# Shaping a nanobody against ammonia monooxygenase

The surface this nanobody covered on its target, ammonia monooxygenase or possibly one domain of it, combined short strands, neighbouring loops and both ends of the chain. It offered several tryptophans, scattered charges and exposed backbone.

Target sequence: MSEIKTVGACLGQGAEGSIWFFCPGCKGPHSIKVNSPNTPGPNWGYNGNPDSPTFTPSVLTTGFEHVTEEEHATLMAGGHVEPRPFVCHSFVTEGRIQYLSDSTHALAGQTVDLPDWETSWESW

Starting nanobody: QLQLVESGGGLVQAGGSMRLSCAASGTIDIYFMGWHRQAPGKQRELVAKIDGSSTYYDDSVKGRFTISRDNTKNTVYLQMNSLKVEDTAVYYCAAVADDPNGSFYWGQGTQVTVSS

Backbone model:
């Protein structure tokens, strides 16, 4: 099965050349395809620096929020909880991640350093 | 979109055993599956994961828990033996896929309660 290997302080690389970084807002990994204009699907420009990456354009990831402690208790009691949409929208520039305000997590509107990939991935 | 469904949790006495299952549904290839847990008032922690043919276990569960994967069913299992009260938590299945719209997925969780 495919592995994601560390290629720099901020980045891992997966099968077929996908680039991975750990997102503090999502508290999980994100992948993108870079500099692959002749392959199908979306891809990003990348400055080639895995210790201080810049990607263009913005990165958008969607999904559903992890349940709260209260929501979990409701589910375990046989109740219903409506899944809450999750949005993470960011610009990654020179090793920092700037979250746009349409993000649904606590770091929306903030800019922070990308965390170390290997440490984040090993504990995720 | 990938959906993860955990099953198998419940109440068990200390020293007992329990097996959790997590079935993945969807059309997306899955690179990685694992189990996390969250005890009341504590942060979620990694319990076990399977990455290709390699496995990882948190030190607190080594020798007692076993993760396995059935690729023909897109299912991962956590066999939990010699259970302790400290193992009481909500257990969450996690999966990582190379999906341009989303890279990782959580299940809704299943409660494991170990009584003394």
């Amino acid at each position: 099965m495919s592995e994601i290997k560390t290629v720099g302080a901020c980045l891992g690389q997966g099968a077929e050349g996908s680039i991975w970084f750990f997102c503090p807002g999502c508290k999980g990994p994100h992948s993108i395809k870079v500099n692959s204009p002749n392959t199908p699907g979306p891809n990003w420009g990348y400055n080639g620096n895995p210790d201080s990456p810049t990607f263009t354009p913005s990165v958008l990831t969607t999904g559903f929020e992890h349940v709260t402690e209260e929501e979990h208790a409701t589910l375990m009691a046989g109740g219903h909880v409506e899944p809450r949409p999750f949005v993470c929208h960011s610009f990654v520039t020179e090793g920092r991640i700037q979250y746009l305000s349409d993000s649904t997590h606590a770091l929306a509107g903030q800019t922070v350093d990308l965390p170390d990939w290997e440490t984040s991935w090993e504990s995720w | 979109q990938l959906q993860l469904v955990e099953s198998g949790g419940g109440l068990v006495q200390a020293g007992g055993s329990m097996r959790l299952s997590c079935a993945a549904s969807g059309t997306i290839d899955i690179y990685f599956m694992g189990w996390h847990r969250q005890a009341p008032g504590k942060q979620r922690e990694l319990v076990a994961k399977i990455d290709g043919s390699s496995t990882y276990y948190d030190d607190s569960v080594k020798g007692r828990f076993t993760i396995s994967r059935d690729n023909t069913k897109n299912t991962v299992y956590l066999q939990m033996n010699s259970l302790k009260v400290e193992d009481t938590a909500v257990y969450y299945c996690a999966a990582v896929a190379d999906d341009p719209n989303g890279s990782f997925y959580w299940g809704q969780g299943t409660q494991v309660t170990v009584s003394s």

All structures and binding effects here were computed rather than measured, and may be mistaken. Residues are numbered sequentially along each chain, not by an antibody scheme.

Initially, the binder's CDR1 and CDR3 loops lay against target Trp20, Trp121 and Trp124, while its framework met target His66. Each step was built on the running best and compared with it.

## Step 1: Ala97→Thr

Ala97→Thr in CDR3 ranked higher and was carried forward. Alanine had grazed target Trp20, and the larger threonine also brushed Ser31. Binder Phe32 meanwhile traded target Trp124 for Ser2 and Ile4, so the benefit may have been indirect.

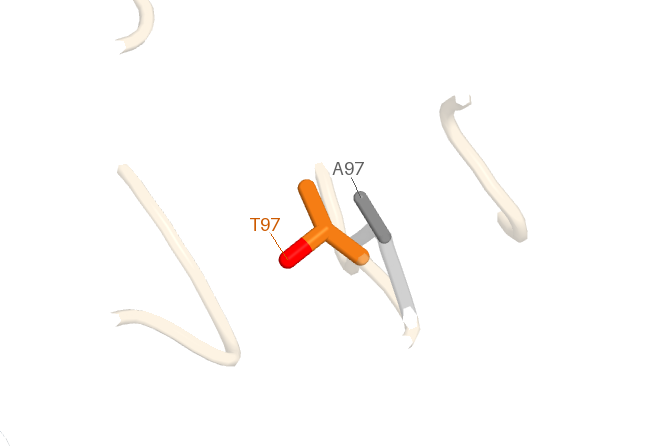
Ala97→Thr, with the old side chain gray and the new one orange; target residues, blue in close-ups, are too distant to appear here. The close-ups each come from a single predicted structure, whose polar contacts are dashed; a bond that most other predictions lack is treated as absent in the text.

## Step 2: Phe32→Val + Phe104→Glu

Phe32→Val + Phe104→Glu gave a far poorer predicted binder, with no reliable placement. In CDR1, Phe32 had covered target Ser2, Glu3, Ile4 and Trp121; in CDR3, Phe104 had met Cys26, Gly28, Pro29 and Trp124. A charge in that largely nonpolar second patch may have been costly.

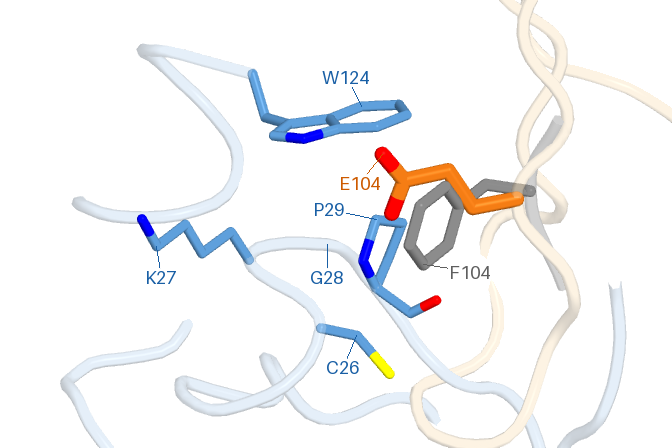
Phe104→Glu, laid onto the earlier pose beside target Cys26, Pro29 and Trp124.

## Step 3: Asp29→Lys + Phe32→Val

With Asp29→Lys + Phe32→Val in CDR1, the modelled interaction got stronger, and both were kept. Asp29 had lacked a steady partner, whereas lysine formed a salt bridge with target Glu16. The smaller Val32 retained only target Trp121. Its acceptance here cast suspicion on Glu104 in the previous step.

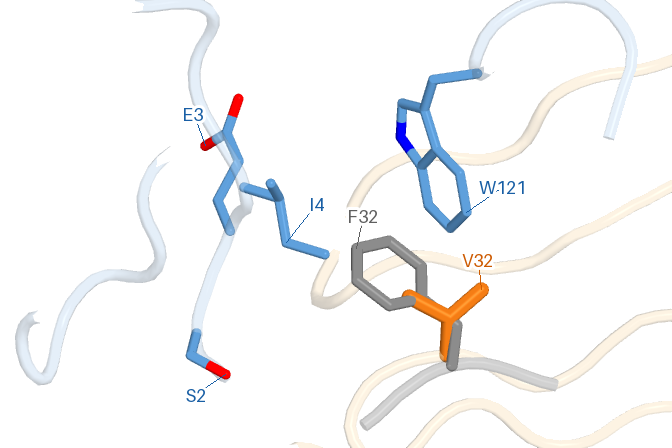
Phe32→Val beside target Ser2, Glu3, Ile4 and Trp121.

## Step 4: Asp51→Lys + Gly102→Val + Phe104→Gln

Asp51→Lys + Gly102→Val + Phe104→Gln ranked higher and became the running best. In CDR2, Asp51 had sat loosely near target Glu3, another acid. The longer lysine leaned on target Trp121 and hydrogen-bonded to the backbones of Trp121 and Trp124. Val102 skimmed target Thr61 and Thr62, while Gln104 gave up the ring's packing.

The binder also shifted, bringing its Lys29 against target Ala15 and its Ile30 against Met1 and Ser2. No single change could take the credit.

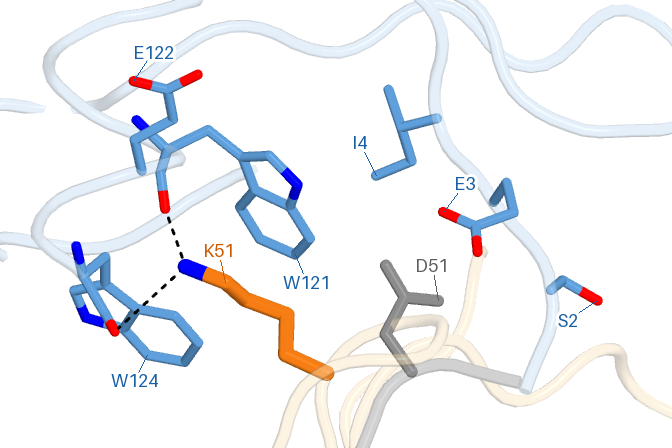
Asp51→Lys among target Glu3, Trp121, Glu122 and Trp124.

## Step 5: Lys29→Glu

Lys29→Glu ranked far lower. Lysine had rested on target Ala15, and the variant found no convincing pose. Repulsion from target Glu16 was possible, but charge alone was a thin explanation, since earlier designs had docked with aspartate here.

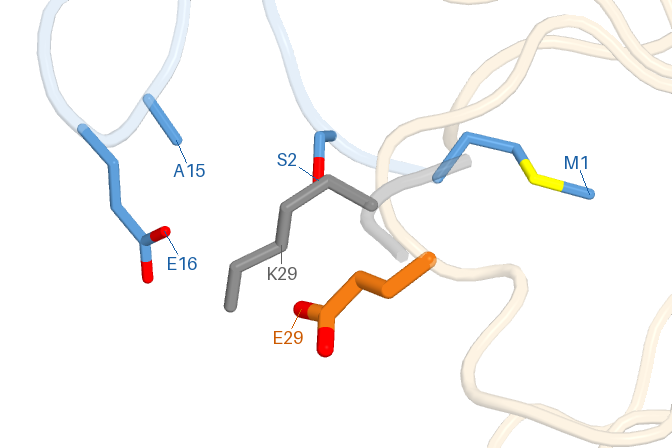
Lys29→Glu, overlaid on the earlier pose near target Ala15 and Glu16.

## Step 6: Ile30→Trp

The modelled interaction got much weaker with Ile30→Trp, leaving the pose uncertain. This CDR1 isoleucine had nestled against target Met1 while its backbone hydrogen-bonded to that of Ser2. A bulky indole probably could not fit so close an approach.

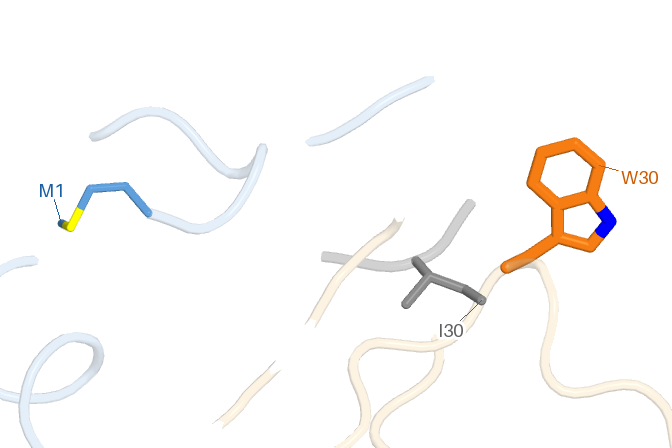
Ile30→Trp next to target Met1.

## Step 7: Asp99→Leu

Asp99→Leu in CDR3 made a much poorer predicted binder that could not be placed reliably. Aspartate had only grazed target Ser31, so contacts did not explain the loss. It may have supported the loop's shape.

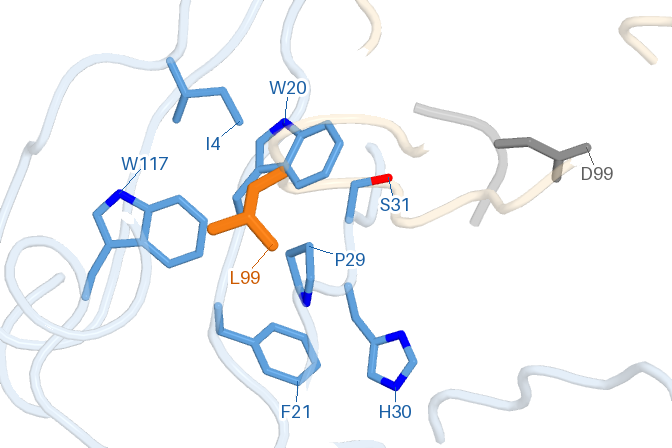
Asp99→Leu, set on the earlier pose near target Trp20, His30 and Ser31.

## Step 8: Lys29→Asp + Val32→Ile + Ser103→Ala

Together, Lys29→Asp + Val32→Ile + Ser103→Ala ranked far lower, without a trustworthy pose. Lys29 had touched target Ala15, Val32 had fitted against Trp121 and Trp124, and Ser103 had brushed Thr61. Isoleucine might have crowded the tryptophans, though its effect was not isolated.

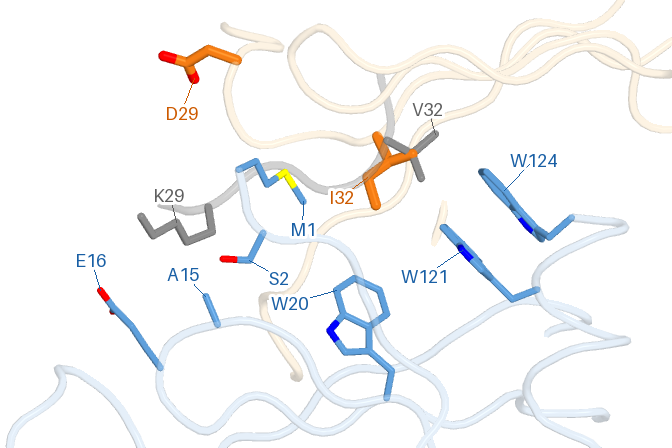
Val32→Ile and Lys29→Asp with target Ala15, Glu16, Trp121 and Trp124.

## Step 9: Asn101→Gly + Ser103→Pro

Asn101→Gly + Ser103→Pro weakened the modelled interaction sharply. Position 101 lost its backbone hydrogen bond with target Thr62, although Pro103 gained packing along Thr61, Thr62 and Gly63. Flexible glycine and rigid proline both alter backbone preferences, and may have pulled CDR3 out of alignment with that strand.

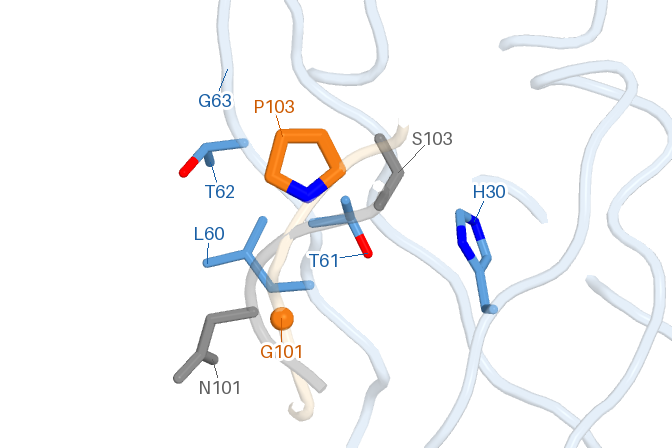
Asn101→Gly and Ser103→Pro alongside target Leu60, Thr61, Thr62 and Gly63.

## Step 10: Gly52→Ile + Ser53→Gly

Gly52→Ile + Ser53→Gly in CDR2 ranked about the same and was not kept. Isoleucine pressed against target Met1, Ser2 and Glu3, which glycine had scarcely reached. However, position 53 lost its backbone hydrogen bond to target Glu3, and binder Ile30 and Ile50 left Met1. Gains and losses apparently cancelled.

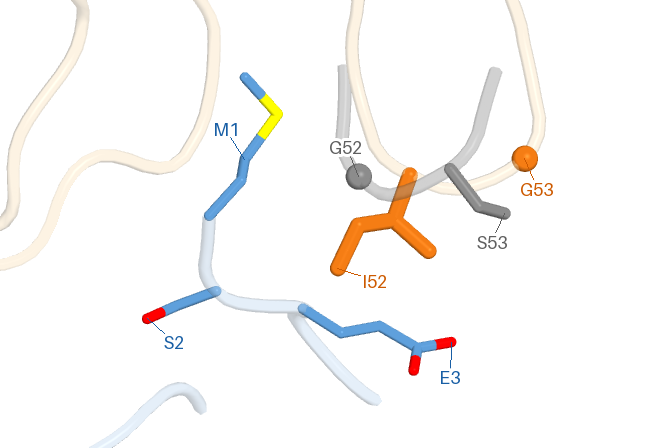
Gly52→Ile and Ser53→Gly beside target Met1, Ser2 and Glu3.

## Step 11: Tyr31→Leu + Lys49→Tyr

A far poorer predicted binder came from Tyr31→Leu + Lys49→Tyr, with no dependable pose. Tyr31 in CDR1 had spanned target Ser2, Glu3, Ile4, Gly14 and Trp20, hydrogen-bonding to Ser18 and the Ala15 backbone. Leucine has neither its ring nor its hydroxyl. Lys49 in CDR2 had bonded to the backbone of target Trp124, so either replacement could have mattered.

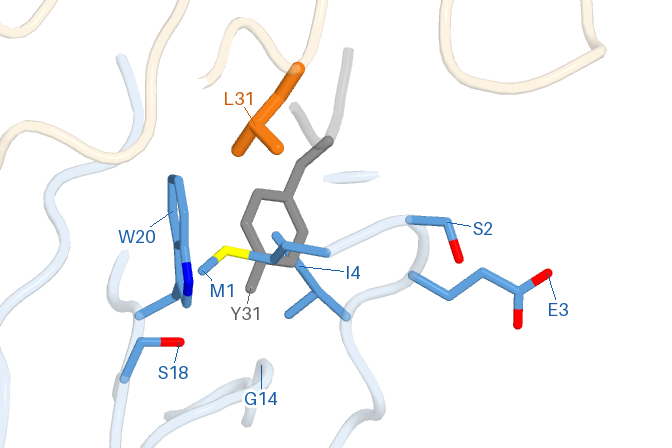
Tyr31→Leu amid target Ile4, Gly14, Ser18 and Trp20.

## Step 12: Ile30→Phe + Thr97→Ile + Pro100→Met

Ile30→Phe + Thr97→Ile + Pro100→Met ranked much lower, and its placement was unresolved. Position 30 again carried an aromatic where isoleucine had met target Met1. CDR3 lost a threonine near target Ser31 and a proline resting on Trp44. Crowding or lost loop rigidity could have been responsible.

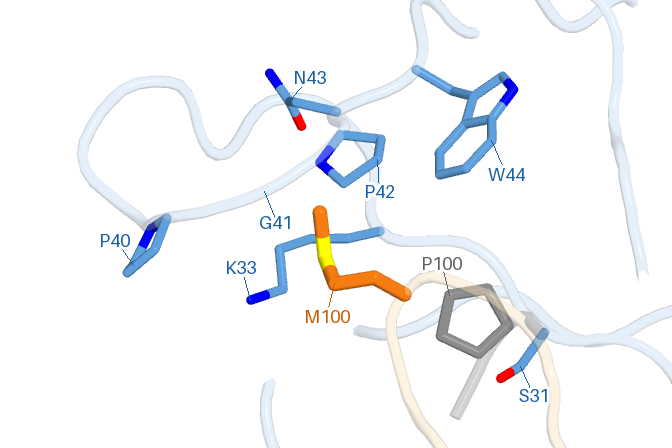
Pro100→Met near target Lys33, Pro42 and Trp44.

## Step 13: Lys51→Glu + Ser103→Pro

With Lys51→Glu + Ser103→Pro, the modelled interaction got far weaker. Glu51 replaced lysine's bonds to the target's C-terminal backbone with hydrogen bonds to Ser2, Trp121 and the Glu3 backbone, while Pro103 met target His30 and Thr61. But the binder moved, and its Ile30 lost target Met1 and Ser2, perhaps outweighing the new contacts.

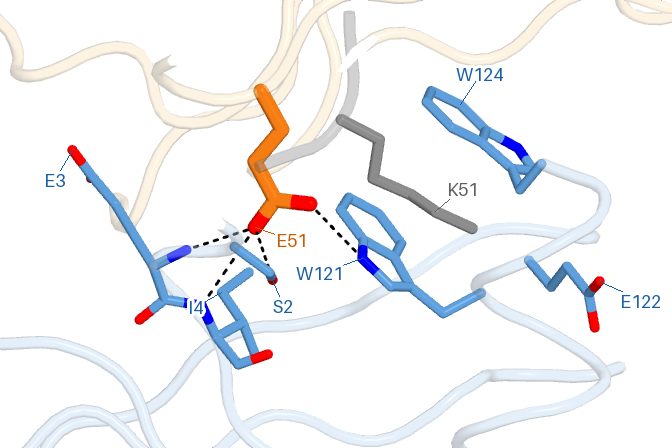
Lys51→Glu with target Ser2, Glu3, Trp121 and Trp124.

## Step 14: Ile28→Gly + Asn101→Tyr

Ile28→Gly + Asn101→Tyr produced a better predicted binder, the new running best. Tyr101 preserved the backbone bond with target Thr62 and added packing on Pro42, a natural partner for an aromatic ring. Position 28 in CDR1 had no steady contact before or after, but could have contributed through loop shape.

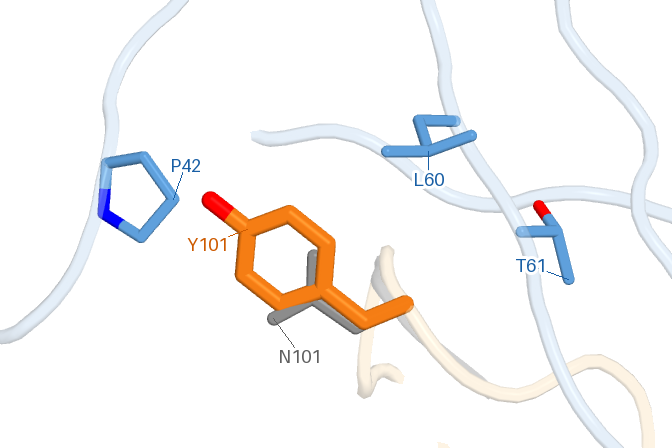
Asn101→Tyr beside target Pro42, Leu60 and Thr61.

## Step 15: Lys51→Glu + Tyr101→Asn

The ranking hardly moved with Lys51→Glu + Tyr101→Asn, so the running best stayed. Glu51 remained against target Trp121, hydrogen-bonding to it and to the Ile4 backbone. Asn101 exchanged target Pro42 for a bond to the Leu60 backbone and held Thr62. Glutamate was thus tolerable here, making Pro103 the likelier culprit in step 13.

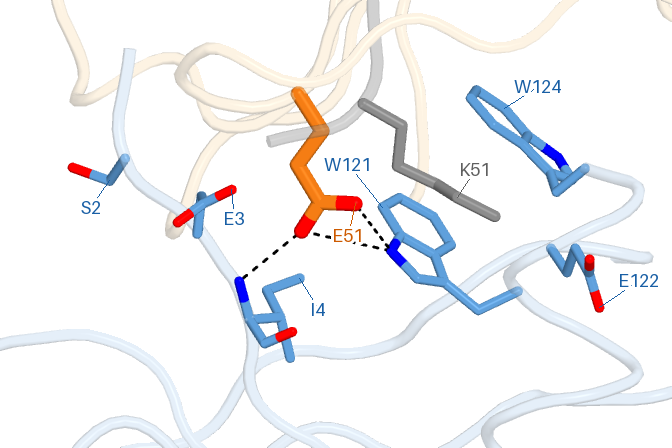
Lys51→Glu near target Glu3, Ile4 and Trp121.

## Step 16: Val96→His + Asp98→Thr

Val96→His + Asp98→Thr in CDR3 ranked far lower. Valine had touched target Trp20 and Trp124; the larger, more polar histidine swapped Trp20 for Pro29. Threonine removed a negative charge near target Glu16, but also the salt bridge with Lys33. Both losses were plausible causes, and binder Tyr31 also lost its bond to target Ser18.

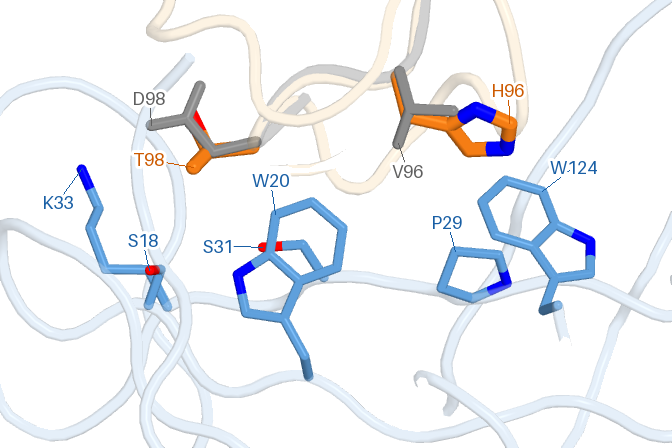
Asp98→Thr and Val96→His among target Trp20, Pro29, Lys33 and Trp124.

## Step 17: Lys29→Asp + Ile30→Val

Lys29→Asp + Ile30→Val left the modelled interaction essentially unchanged and was not adopted. Valine, branched like isoleucine, preserved the packing on target Met1 and the backbone bond with Ser2. Aspartate gave up lysine's contacts with target Ala15 and Glu16 and put like charges together, so position 29 apparently did not require a positive charge.

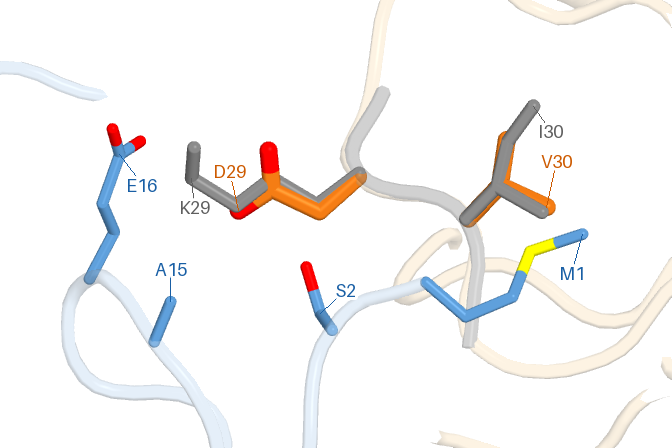
Lys29→Asp and Ile30→Val with target Met1, Ser2, Ala15 and Glu16.

## The overall best

The step 14 design was the overall best, ranking far above the start. It carried Ile28→Gly + Asp29→Lys + Phe32→Val + Asp51→Lys + Ala97→Thr + Asn101→Tyr + Gly102→Val + Phe104→Gln, and its interface was predicted with confidence.

Its sequence: QLQLVESGGGLVQAGGSMRLSCAASGTGKIYVMGWHRQAPGKQRELVAKIKGSSTYYDDSVKGRFTISRDNTKNTVYLQMNSLKVEDTAVYYCAAVTDDPYVSQYWGQGTQVTVSS

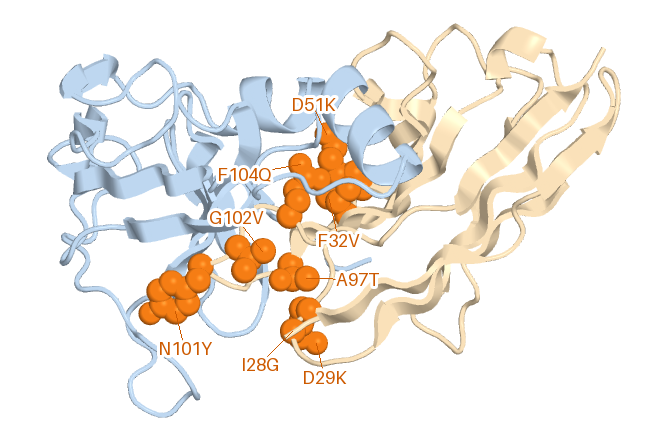
The whole complex, with the target pale blue, the binder pale orange and side chains that differ from the start as orange spheres.

## What this target wants

The predictions favored a CDR1 fitted closely to the target's N-terminus and tryptophans: isoleucine or valine at binder position 30 against Met1, tyrosine at 31 reaching Ser18 and Trp20, and valine at 32 against Trp121 and Trp124. Lysines at binder positions 49 and 51 suited the target's C-terminal backbone, and one at 29 suited Glu16, although Glu51 and Asp29 were each tolerated in some combinations.

In CDR3, they favored valine at 96 against the target's tryptophans, aspartate at 98 facing Lys33, aspartate at 99, proline at 100 on Trp44, and a backbone bond from 101 to Thr62, with tyrosine also reaching Pro42. Framework Arg44 and Trp106 held target His66.

The clearest things to avoid in the binder were Glu29, Trp30 and Leu99, each tested alone. Phe30, Pro103, Glu104 and replacements at 31, 49, 96, 98 or 100 also fared poorly in the predictions, but were only tried alongside other changes.